# Reading an antibody interface on a TusA-like sulfurtransferase

The starting design is an antibody Fv that sits across two helices and the neighbouring loops of a TusA-like sulfurtransferase from Gammaproteobacteria. Every structure and binding effect described here is computed, not measured.

Target sequence: MTDQSEASQEVHQIDAVGLVCPLPILRFKKRIQGLPSGTQVEFLADDPTGRRDLQALCEITGHRIEWIREEGAGVIRYRICLA

Starting design: VH: QVQLVQSGAEVKKPGASVKVSCKASGYTFTSFLMHWVRQAPGQGLEWMGYINPKSGYTKYNEKFKGKATMTSDTSASTAYMELSSLRSDDTAVYYCARDGEESLALDYWGQGTTVTVSS VL: DIVMTQSPSTLSASVGDRVTITCKASQSVMFLVAWYQQKPGKAPKLLISDASSLESGVPSRFSGSGSGTEFTLTISSLQPDDFATYFCQQDLPNPYTFGQGTKLEIK

Computed backbone of the complex, before any changes:
């Protein structure tokens, strides 16, 4: 059994699709609170202004966006390693 | 209906330790973080850290690492904070407080536990 | 650590006055600020979250505004029950930090 298949099933996903500013960032912050440093999360959002706010939050907090993928229909997936 | 009830006041000598309890009721204890905040006499508020009662994970304000130890007992719906090697400047009121369901702020607070450290 | 600086430290006002308390952050905290009321001998009570969201059960004369580095708490018509100390708090948990407090005294 490889760690990759279990990791993909265990990655904490935070779904903010359909939410508009400021709600996606609030949901993100709330759902990551209490998770250990180094935790990998995936954040989904389709708010067109949300990328800038997420990037600003990560700069302030030290969370690292590892990659960004567009999933169609305006949905963006962010892979983030928590500080 | 949410209620946090803390243990009673403590008077301690320098060098001792103290363990403050915070019993939660009216909500699912393991679904929320429990924070600890201190207030020295006539002073403002200082965040000390939190515990995640579901996982046992703790996060401390760096100022209180080595001073405070946060634990919980999920079967008793109770959070604990132990202060070690007490000094007179540890004299303060210590609060437990819960974070909100969709808010990052502390929406319910215990009544506070006064810890007095005197020689 | 993000420093939250409140002004004024003490405010004296009369019943019916509109009062404003400000809180400045040493760096941007976006909209991630809460306001608390504390009466003598009591635990703090949450009034406002996320800069402007009024908590359930809090009188509508309380309001909050701001983003970035400057935030305000406003009481539109001061009541005797509003005598208290008020604290702002930034909600970026590394670590959470509070302002030093503003004592509101009723004339």
């Amino acid at each position: 059994m490889t760690d990759q298949s279990e990791a993909s099933q265990e990655v904490h996903q935070i779904d903010a699709v359909g939410l508009v500013c400021p709600l996606p960032i609030l949901r993100f912050k709330k759902r990551i609170q209490g998770l250990p440093s180094g935790t990998q999360v995936e954040f989904l959002a389709d708010d067109p202004t949300g990328r800038r706010d997420l990037q600003a939050l990560c700069e302030i907090t030290g969370h690292r966006i590892e990659w960004i993928r567009e999933e169609g229909a305006g949905v963006i997936r962010y892979r983030i390693c928590l500080a | 209906q949410v209620q946090l009830v803390q243990s009673g006041a403590e008077v301690k000598k320098p060098g001792a330790s103290v363990k403050v309890s915070c019993k939660a009721s009216g909500y699912t204890f393991t679904s929320f973080l429990m924070h600890w905040v201190r207030q020295a006499p006539g002073q403002g508020l200082e965040w000390m850290g939190y515990i995640n009662p579901k996982s046992g994970y703790t996060k401390y304000n760096e100022k209180f690492k080595g001073k405070a130890t946060m634990t919980s007992d999920t079967s008793a719906s109770t959070a604990y904070m132990e202060l070690s090697s007490l000094r007179s400047d540890d004299t303060a009121v210590y609060y437990c407080a819960r974070d909100g369901e969709e808010s990052l702020a502390l929406d319910y607070w215990g009544q506070g536990t006064t810890v007095t450290v005197s020689s | 650590d993000i420093v939250m600086t409140q002004s004024p430290s003490t405010l004296s006002a009369s019943v019916g006055d509109r009062v404003t308390i400000t809180c400045k952050a040493s760096q941007s905290v976006m909209f991630l600020v809460a306001w608390y009321q504390q009466k003598p001998g009591k635990a703090p009570k949450l009034l406002i979250s996320d800069a402007s969201s009024l908590e359930s059960g809090v009188p509508s004369r309380f309001s909050g505004s701001g983003s970035g580095t400057e935030f305000t708490l406003t009481i539109s018509s001061l009541q005797p029950d509003d005598f208290a100390t008020y604290f702002c708090q930034q909600d970026l948990p590394n670590p959470y930090t509070f302002g030093q407090g503003t004592k509101l005294e009723i004339k």

Antibody residues carry HC (heavy chain) or LC (light chain) and are numbered sequentially along each chain; unprefixed residues belong to the target. The heavy chain covers Lys29, Lys30 and the loop from Gln33 to Pro36. The light chain reaches Lys29 and Gln33 too, and lies over Pro22, Ile25, Leu26, Asp53, Leu57 and Ile60.

## The Gly34 loop and CDR-L1

What does HC Y50L do together with HC E102Q? The variant ranks worse than the start, which remains the baseline. HC Tyr50 rests on Gly34 and hydrogen-bonds to its backbone, while HC Glu102 has no lasting contact. The variant cannot be placed reliably, so blaming the lost ring is only an inference.

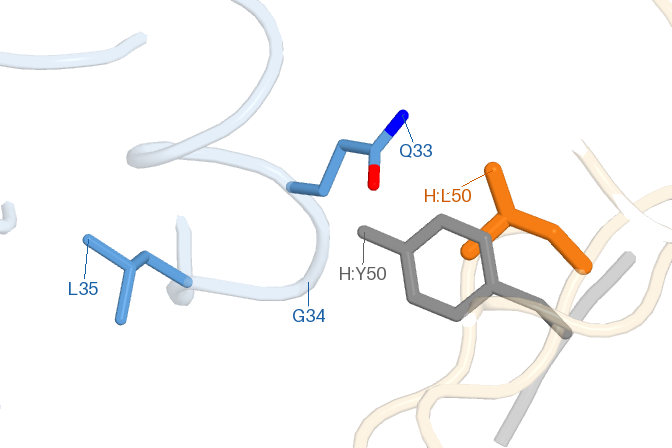
HC Y50L, with the old side chain gray, the new one orange, and target Gln33, Gly34 and Leu35 blue. Dashes in these pictures mark polar contacts in a single prediction; a bond that most other predictions lack is treated as absent in the text.

How do LC M30Y and LC F31W fare? Computed binding goes down. In the baseline, LC Met30 lies against Asp53, Leu57 and Ile60, and LC Phe31 against Pro22, Ile25 and Leu26. Bigger rings may crowd this surface, but no dependable pose emerges to show it.

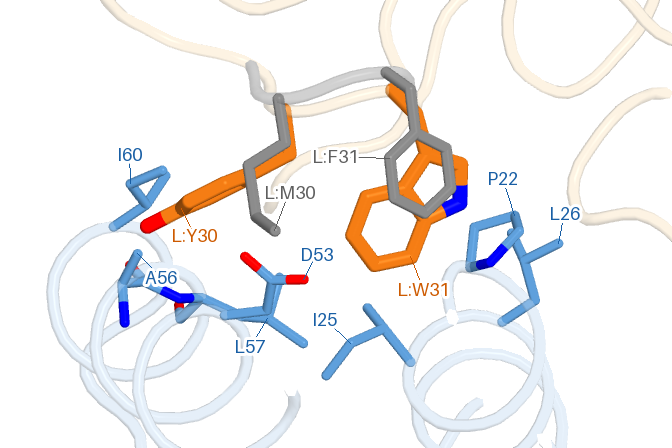
LC M30Y and F31W laid onto the earlier pose, near Pro22, Ile25, Leu26, Asp53, Leu57 and Ile60.

What about LC F31P alone? It is a poorer predicted binder, with an uncertain position on the target. Proline removes the ring covering Pro22, Ile25 and Leu26 and restricts the backbone, and either could hurt.

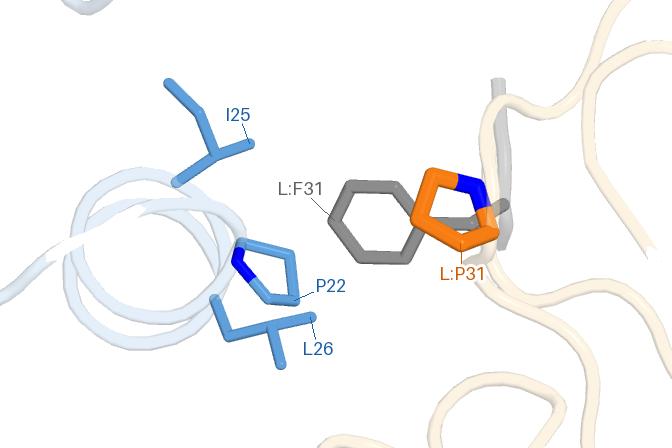
LC F31P beside Pro22, Ile25 and Leu26.

## CDR-H3 and the lysine pair

What happens with HC L104D? The variant is predicted to bind far more tightly and becomes the baseline. Leucine merely leaned on Lys29 and Lys30, whereas aspartate forms salt bridges with both and touches Gln33. Matching their positive charges probably drives the gain. The HC Ser103 backbone also gains a hydrogen bond to Lys30, LC Leu92 meets Lys29, and LC Pro93 meets Ile60.

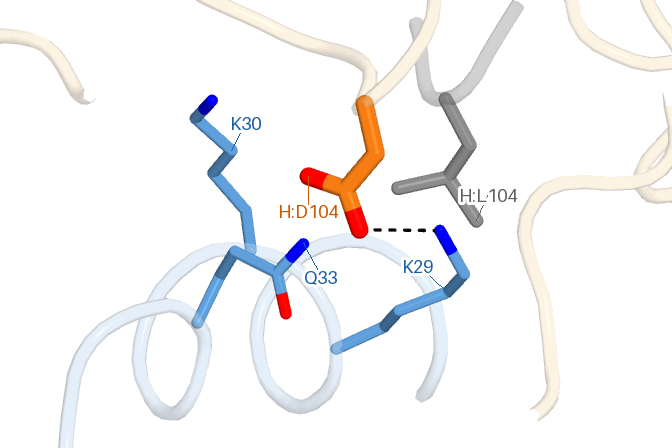
HC L104D with Lys29, Lys30 and Gln33.

Does adding HC H35Q and HC S103E matter? The pair is predicted to be neutral and is not kept. HC Gln35 grazes Gln33, where histidine had no stable contact. HC Glu103 keeps the bond to Lys30, which uses the antibody's backbone. HC Asp104 gains packing against Lys29, while HC Tyr50 loses its bond to Gly34 and HC Tyr57 leaves Leu35.

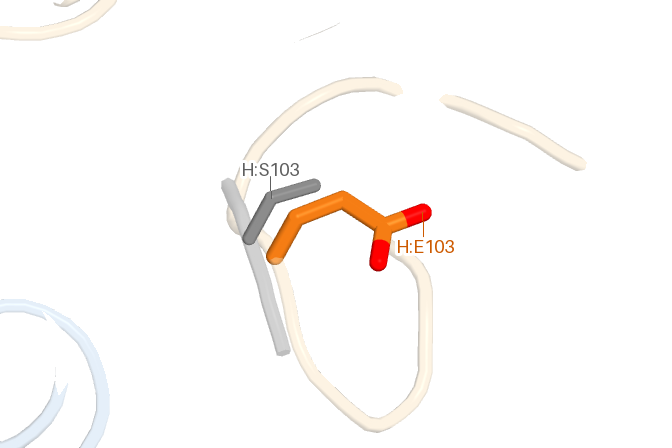
HC S103E, with no target residue near enough to draw.

## Across the two helices

Where do HC Y50E and LC L92D lead? This variant ranks far worse and has no trustworthy pose. It gives up both the ring on Gly34 and a leucine nestled among Lys29, Leu57, Ile60 and Thr61. Burying a carboxylate could be costly at either site.

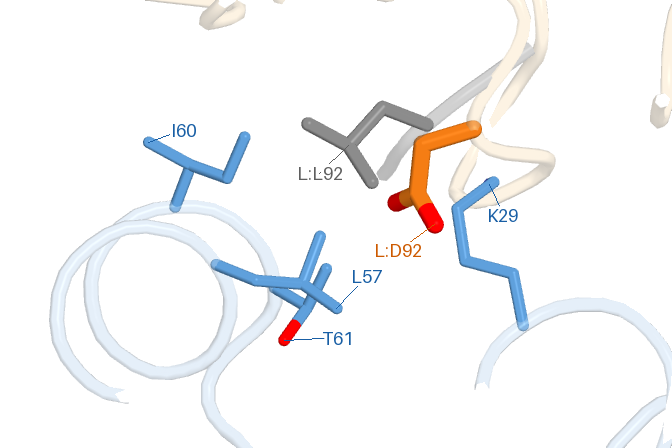
LC L92D among Lys29, Leu57, Ile60 and Thr61.

And HC L33H with LC M30F? Computed binding falls steeply. HC Leu33 normally sits on Gln33 and Gly34, and LC Met30 on Asp53, Ala56, Leu57 and Ile60. Rigid rings may fit these spots poorly, but the new contacts are unresolved and neither edit can be singled out.

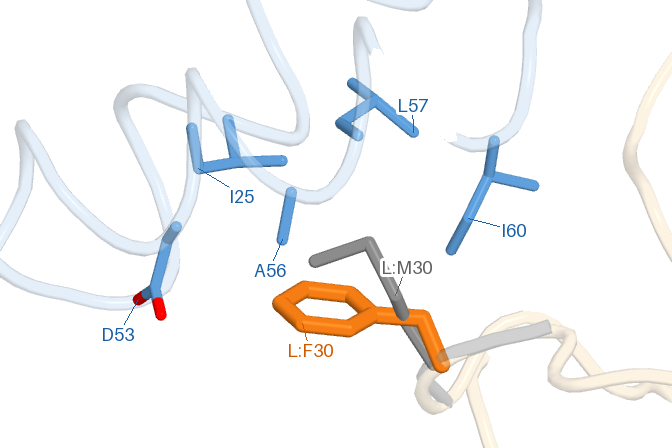
LC M30F near Ile25, Asp53, Ala56, Leu57 and Ile60.

What is the effect of HC D104Y? It is predicted to be strongly deleterious. Tyrosine spreads over Leu26, Lys29, Lys30 and Gln33 and hydrogen-bonds to the backbones of Leu26 and Lys30. However, the salt bridges vanish, as do the bonds from HC Ser103 to Lys30 and LC Tyr96 to Gln33. With leucine and tyrosine both trailing aspartate, charge seems more valuable here than bulk.

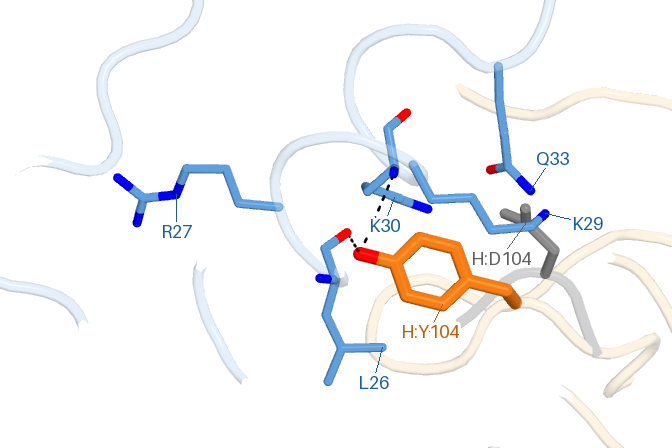
HC D104Y with Leu26, Arg27, Lys29, Lys30 and Gln33.

How does LC L92E compare with the baseline? It is predicted to bind far more weakly. Glutamate makes a salt bridge with Lys29 and still touches Thr61, but abandons Leu57 and Ile60, and LC Pro93 also loses Ile60. Here an ion pair apparently cannot repay the lost hydrophobic packing.

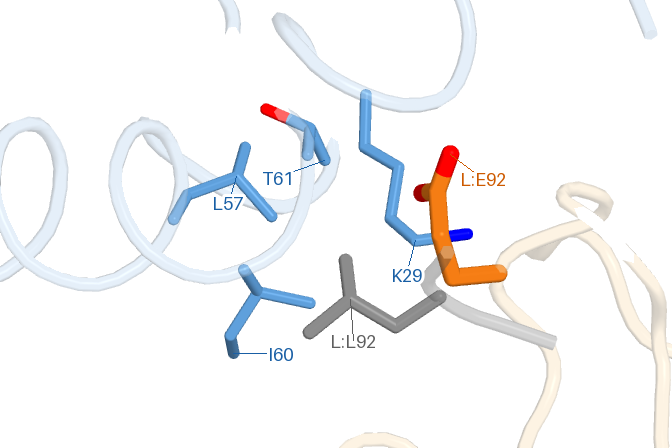
LC L92E beside Lys29, Leu57, Ile60 and Thr61.

## The loop from Gln33 to Pro36

What does HC Y50F change? Predicted binding is about the same, so tyrosine stays. Phenylalanine cannot make the hydrogen bond to Gly34, yet its ring lies on Gln33 and Gly34. The hydroxyl therefore looks dispensable.

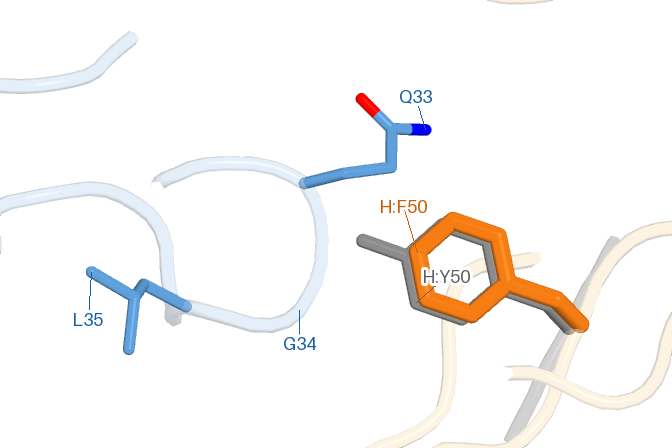
HC Y50F next to Gln33, Gly34 and Leu35.

What follows from HC L33K? The variant is a far poorer predicted binder and docks differently. Leucine sat on Gln33 and Gly34, whereas lysine contacts Val17, bonds to its backbone and ends up near the similarly charged Arg27. A long cation may be unwelcome at the original site.

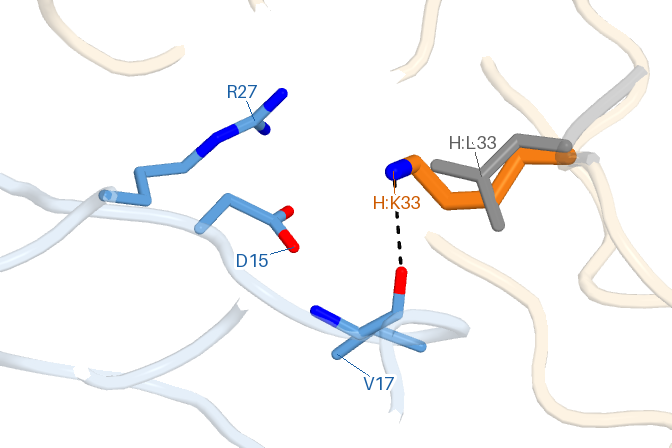
HC L33K near Asp15, Val17 and Arg27, with the old binder laid onto the new pose.

How do HC H35Y and HC Y57E perform together? Computed binding goes up, and both join the baseline. HC Tyr35 brushes Gln33, while HC Glu57 keeps Pro36 but drops the old ring's contacts with Gly34 and Leu35. Elsewhere, LC Asn94 gains a hydrogen bond to Gln33, LC Tyr96 gains one to Lys29, and LC Pro93 reaches Thr61. The benefit may be indirect, and it cannot be assigned to either edit.

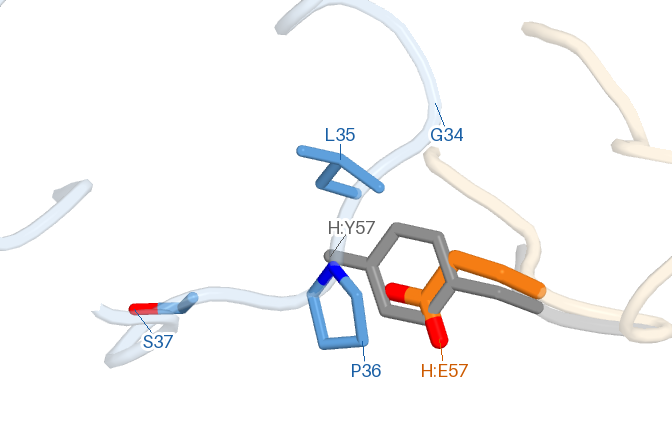
HC Y57E alongside Gly34, Leu35, Pro36 and Ser37.

## CDR-L1 against the helices

What comes of LC L32F? It ranks better and is carried forward. In the preceding baseline, leucine only skims Leu26; phenylalanine reaches Ile25, Leu26, Lys29 and Leu57, plausibly filling a gap across both helices. LC Asp91 gains a salt bridge with Lys29, although LC Pro93 leaves Thr61 and LC Tyr96 loses its bond to Lys29.

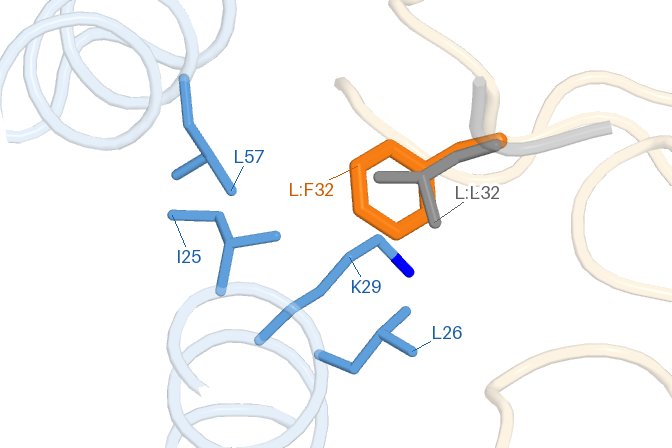
LC L32F with Ile25, Leu26, Lys29 and Leu57.

What does LC M30Y do as a single edit? It is predicted to be deleterious. Tyrosine touches and hydrogen-bonds to Asp53 but forfeits methionine's contacts with Ala56, Leu57 and Ile60. A flexible, nonpolar chain seems to follow this helix more closely.

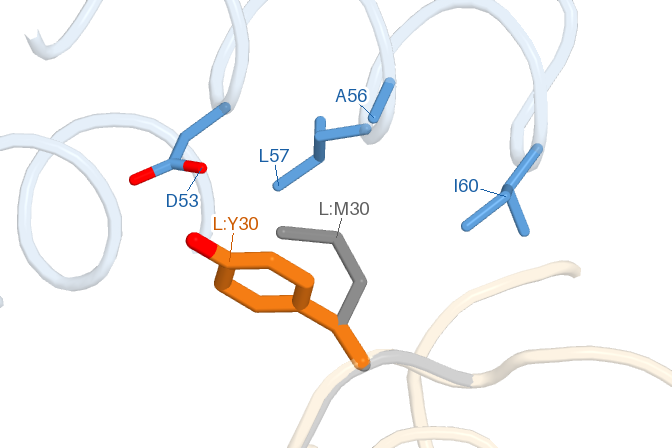
LC M30Y near Asp53, Ala56, Leu57 and Ile60.

## Around the lysines and Gln33

Does HC S103L shift the prediction? Computed binding is essentially unchanged, and serine stays. Leucine makes the same backbone hydrogen bond to Lys30, as glutamate did, suggesting that the side chain matters little.

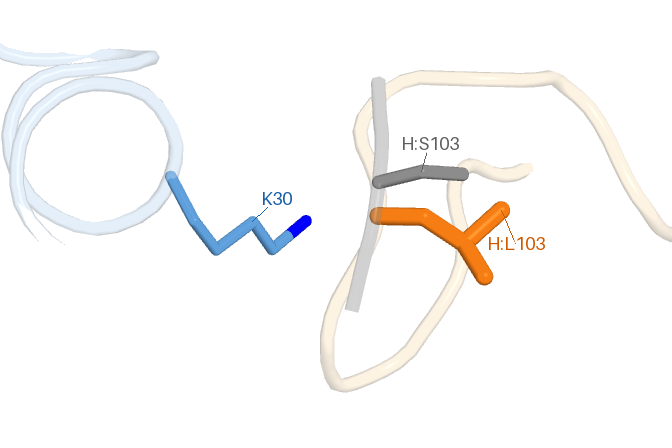
HC S103L beside Lys30.

What about HC Y50V combined with LC L92N? The variant ranks far worse and is set aside. HC Val50 loses Gly34 and scarcely reaches Gln33, while LC Asn92 keeps Lys29 but loses Leu57, Ile60 and Thr61. A new hydrogen bond from HC Lys59 to the Leu35 backbone appears too little to offset the combined losses.

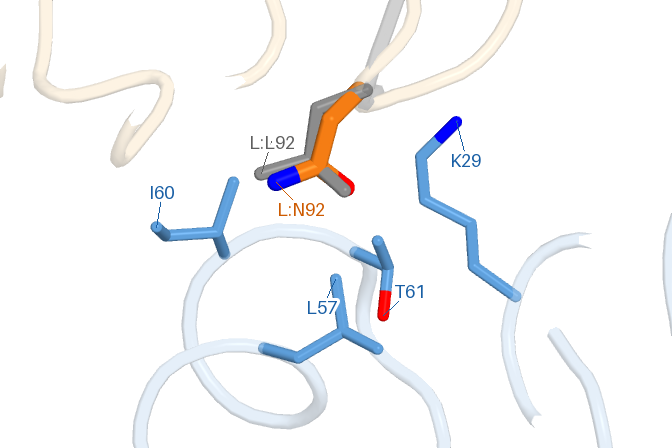
LC L92N among Lys29, Leu57, Ile60 and Thr61.

## The whole interface

The best design carries HC H35Y, HC Y57E, HC L104D and LC L32F. It ranks far better than the start, and its interface is predicted with confidence. In this model, HC Tyr35 hydrogen-bonds to Gln33, and HC Asn52 to the Gly34 backbone.

Final design: VH: QVQLVQSGAEVKKPGASVKVSCKASGYTFTSFLMYWVRQAPGQGLEWMGYINPKSGETKYNEKFKGKATMTSDTSASTAYMELSSLRSDDTAVYYCARDGEESDALDYWGQGTTVTVSS VL: DIVMTQSPSTLSASVGDRVTITCKASQSVMFFVAWYQQKPGKAPKLLISDASSLESGVPSRFSGSGSGTEFTLTISSLQPDDFATYFCQQDLPNPYTFGQGTKLEIK

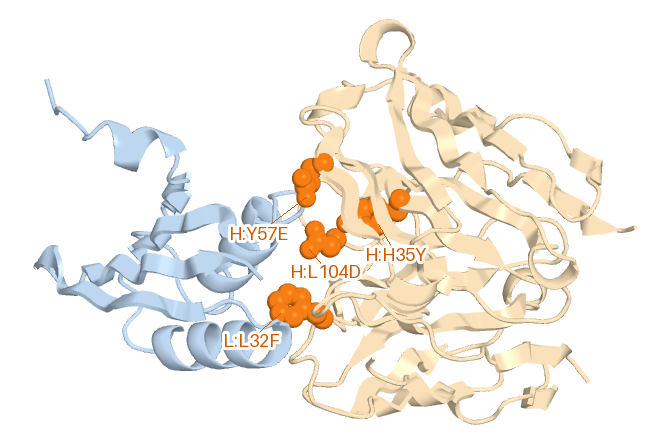
The final complex, with the target pale blue, the binder pale orange and side chains that differ from the start as orange spheres.

The predictions favor acidic side chains around the lysine pair: HC Asp104 bridging both, HC Asp99 at Lys30 and LC Asp91 at Lys29. On the adjoining hydrophobic surface, they favor flexible LC Met30, aromatic LC Phe31 and LC Phe32, and aliphatic LC Leu92. The Gly34 loop appears to suit HC Leu33 and an aromatic ring at HC position 50, though that ring was only ever removed alongside another edit. HC Tyr35 and HC Glu57 are supported as a pair, and HC position 103 is tolerant.

The same predictions argue against a bulky neutral residue at HC position 104, lysine at HC position 33 and proline at LC position 31. They also disfavor trading the packing on Leu57 and Ile60 for a hydrogen bond or salt bridge.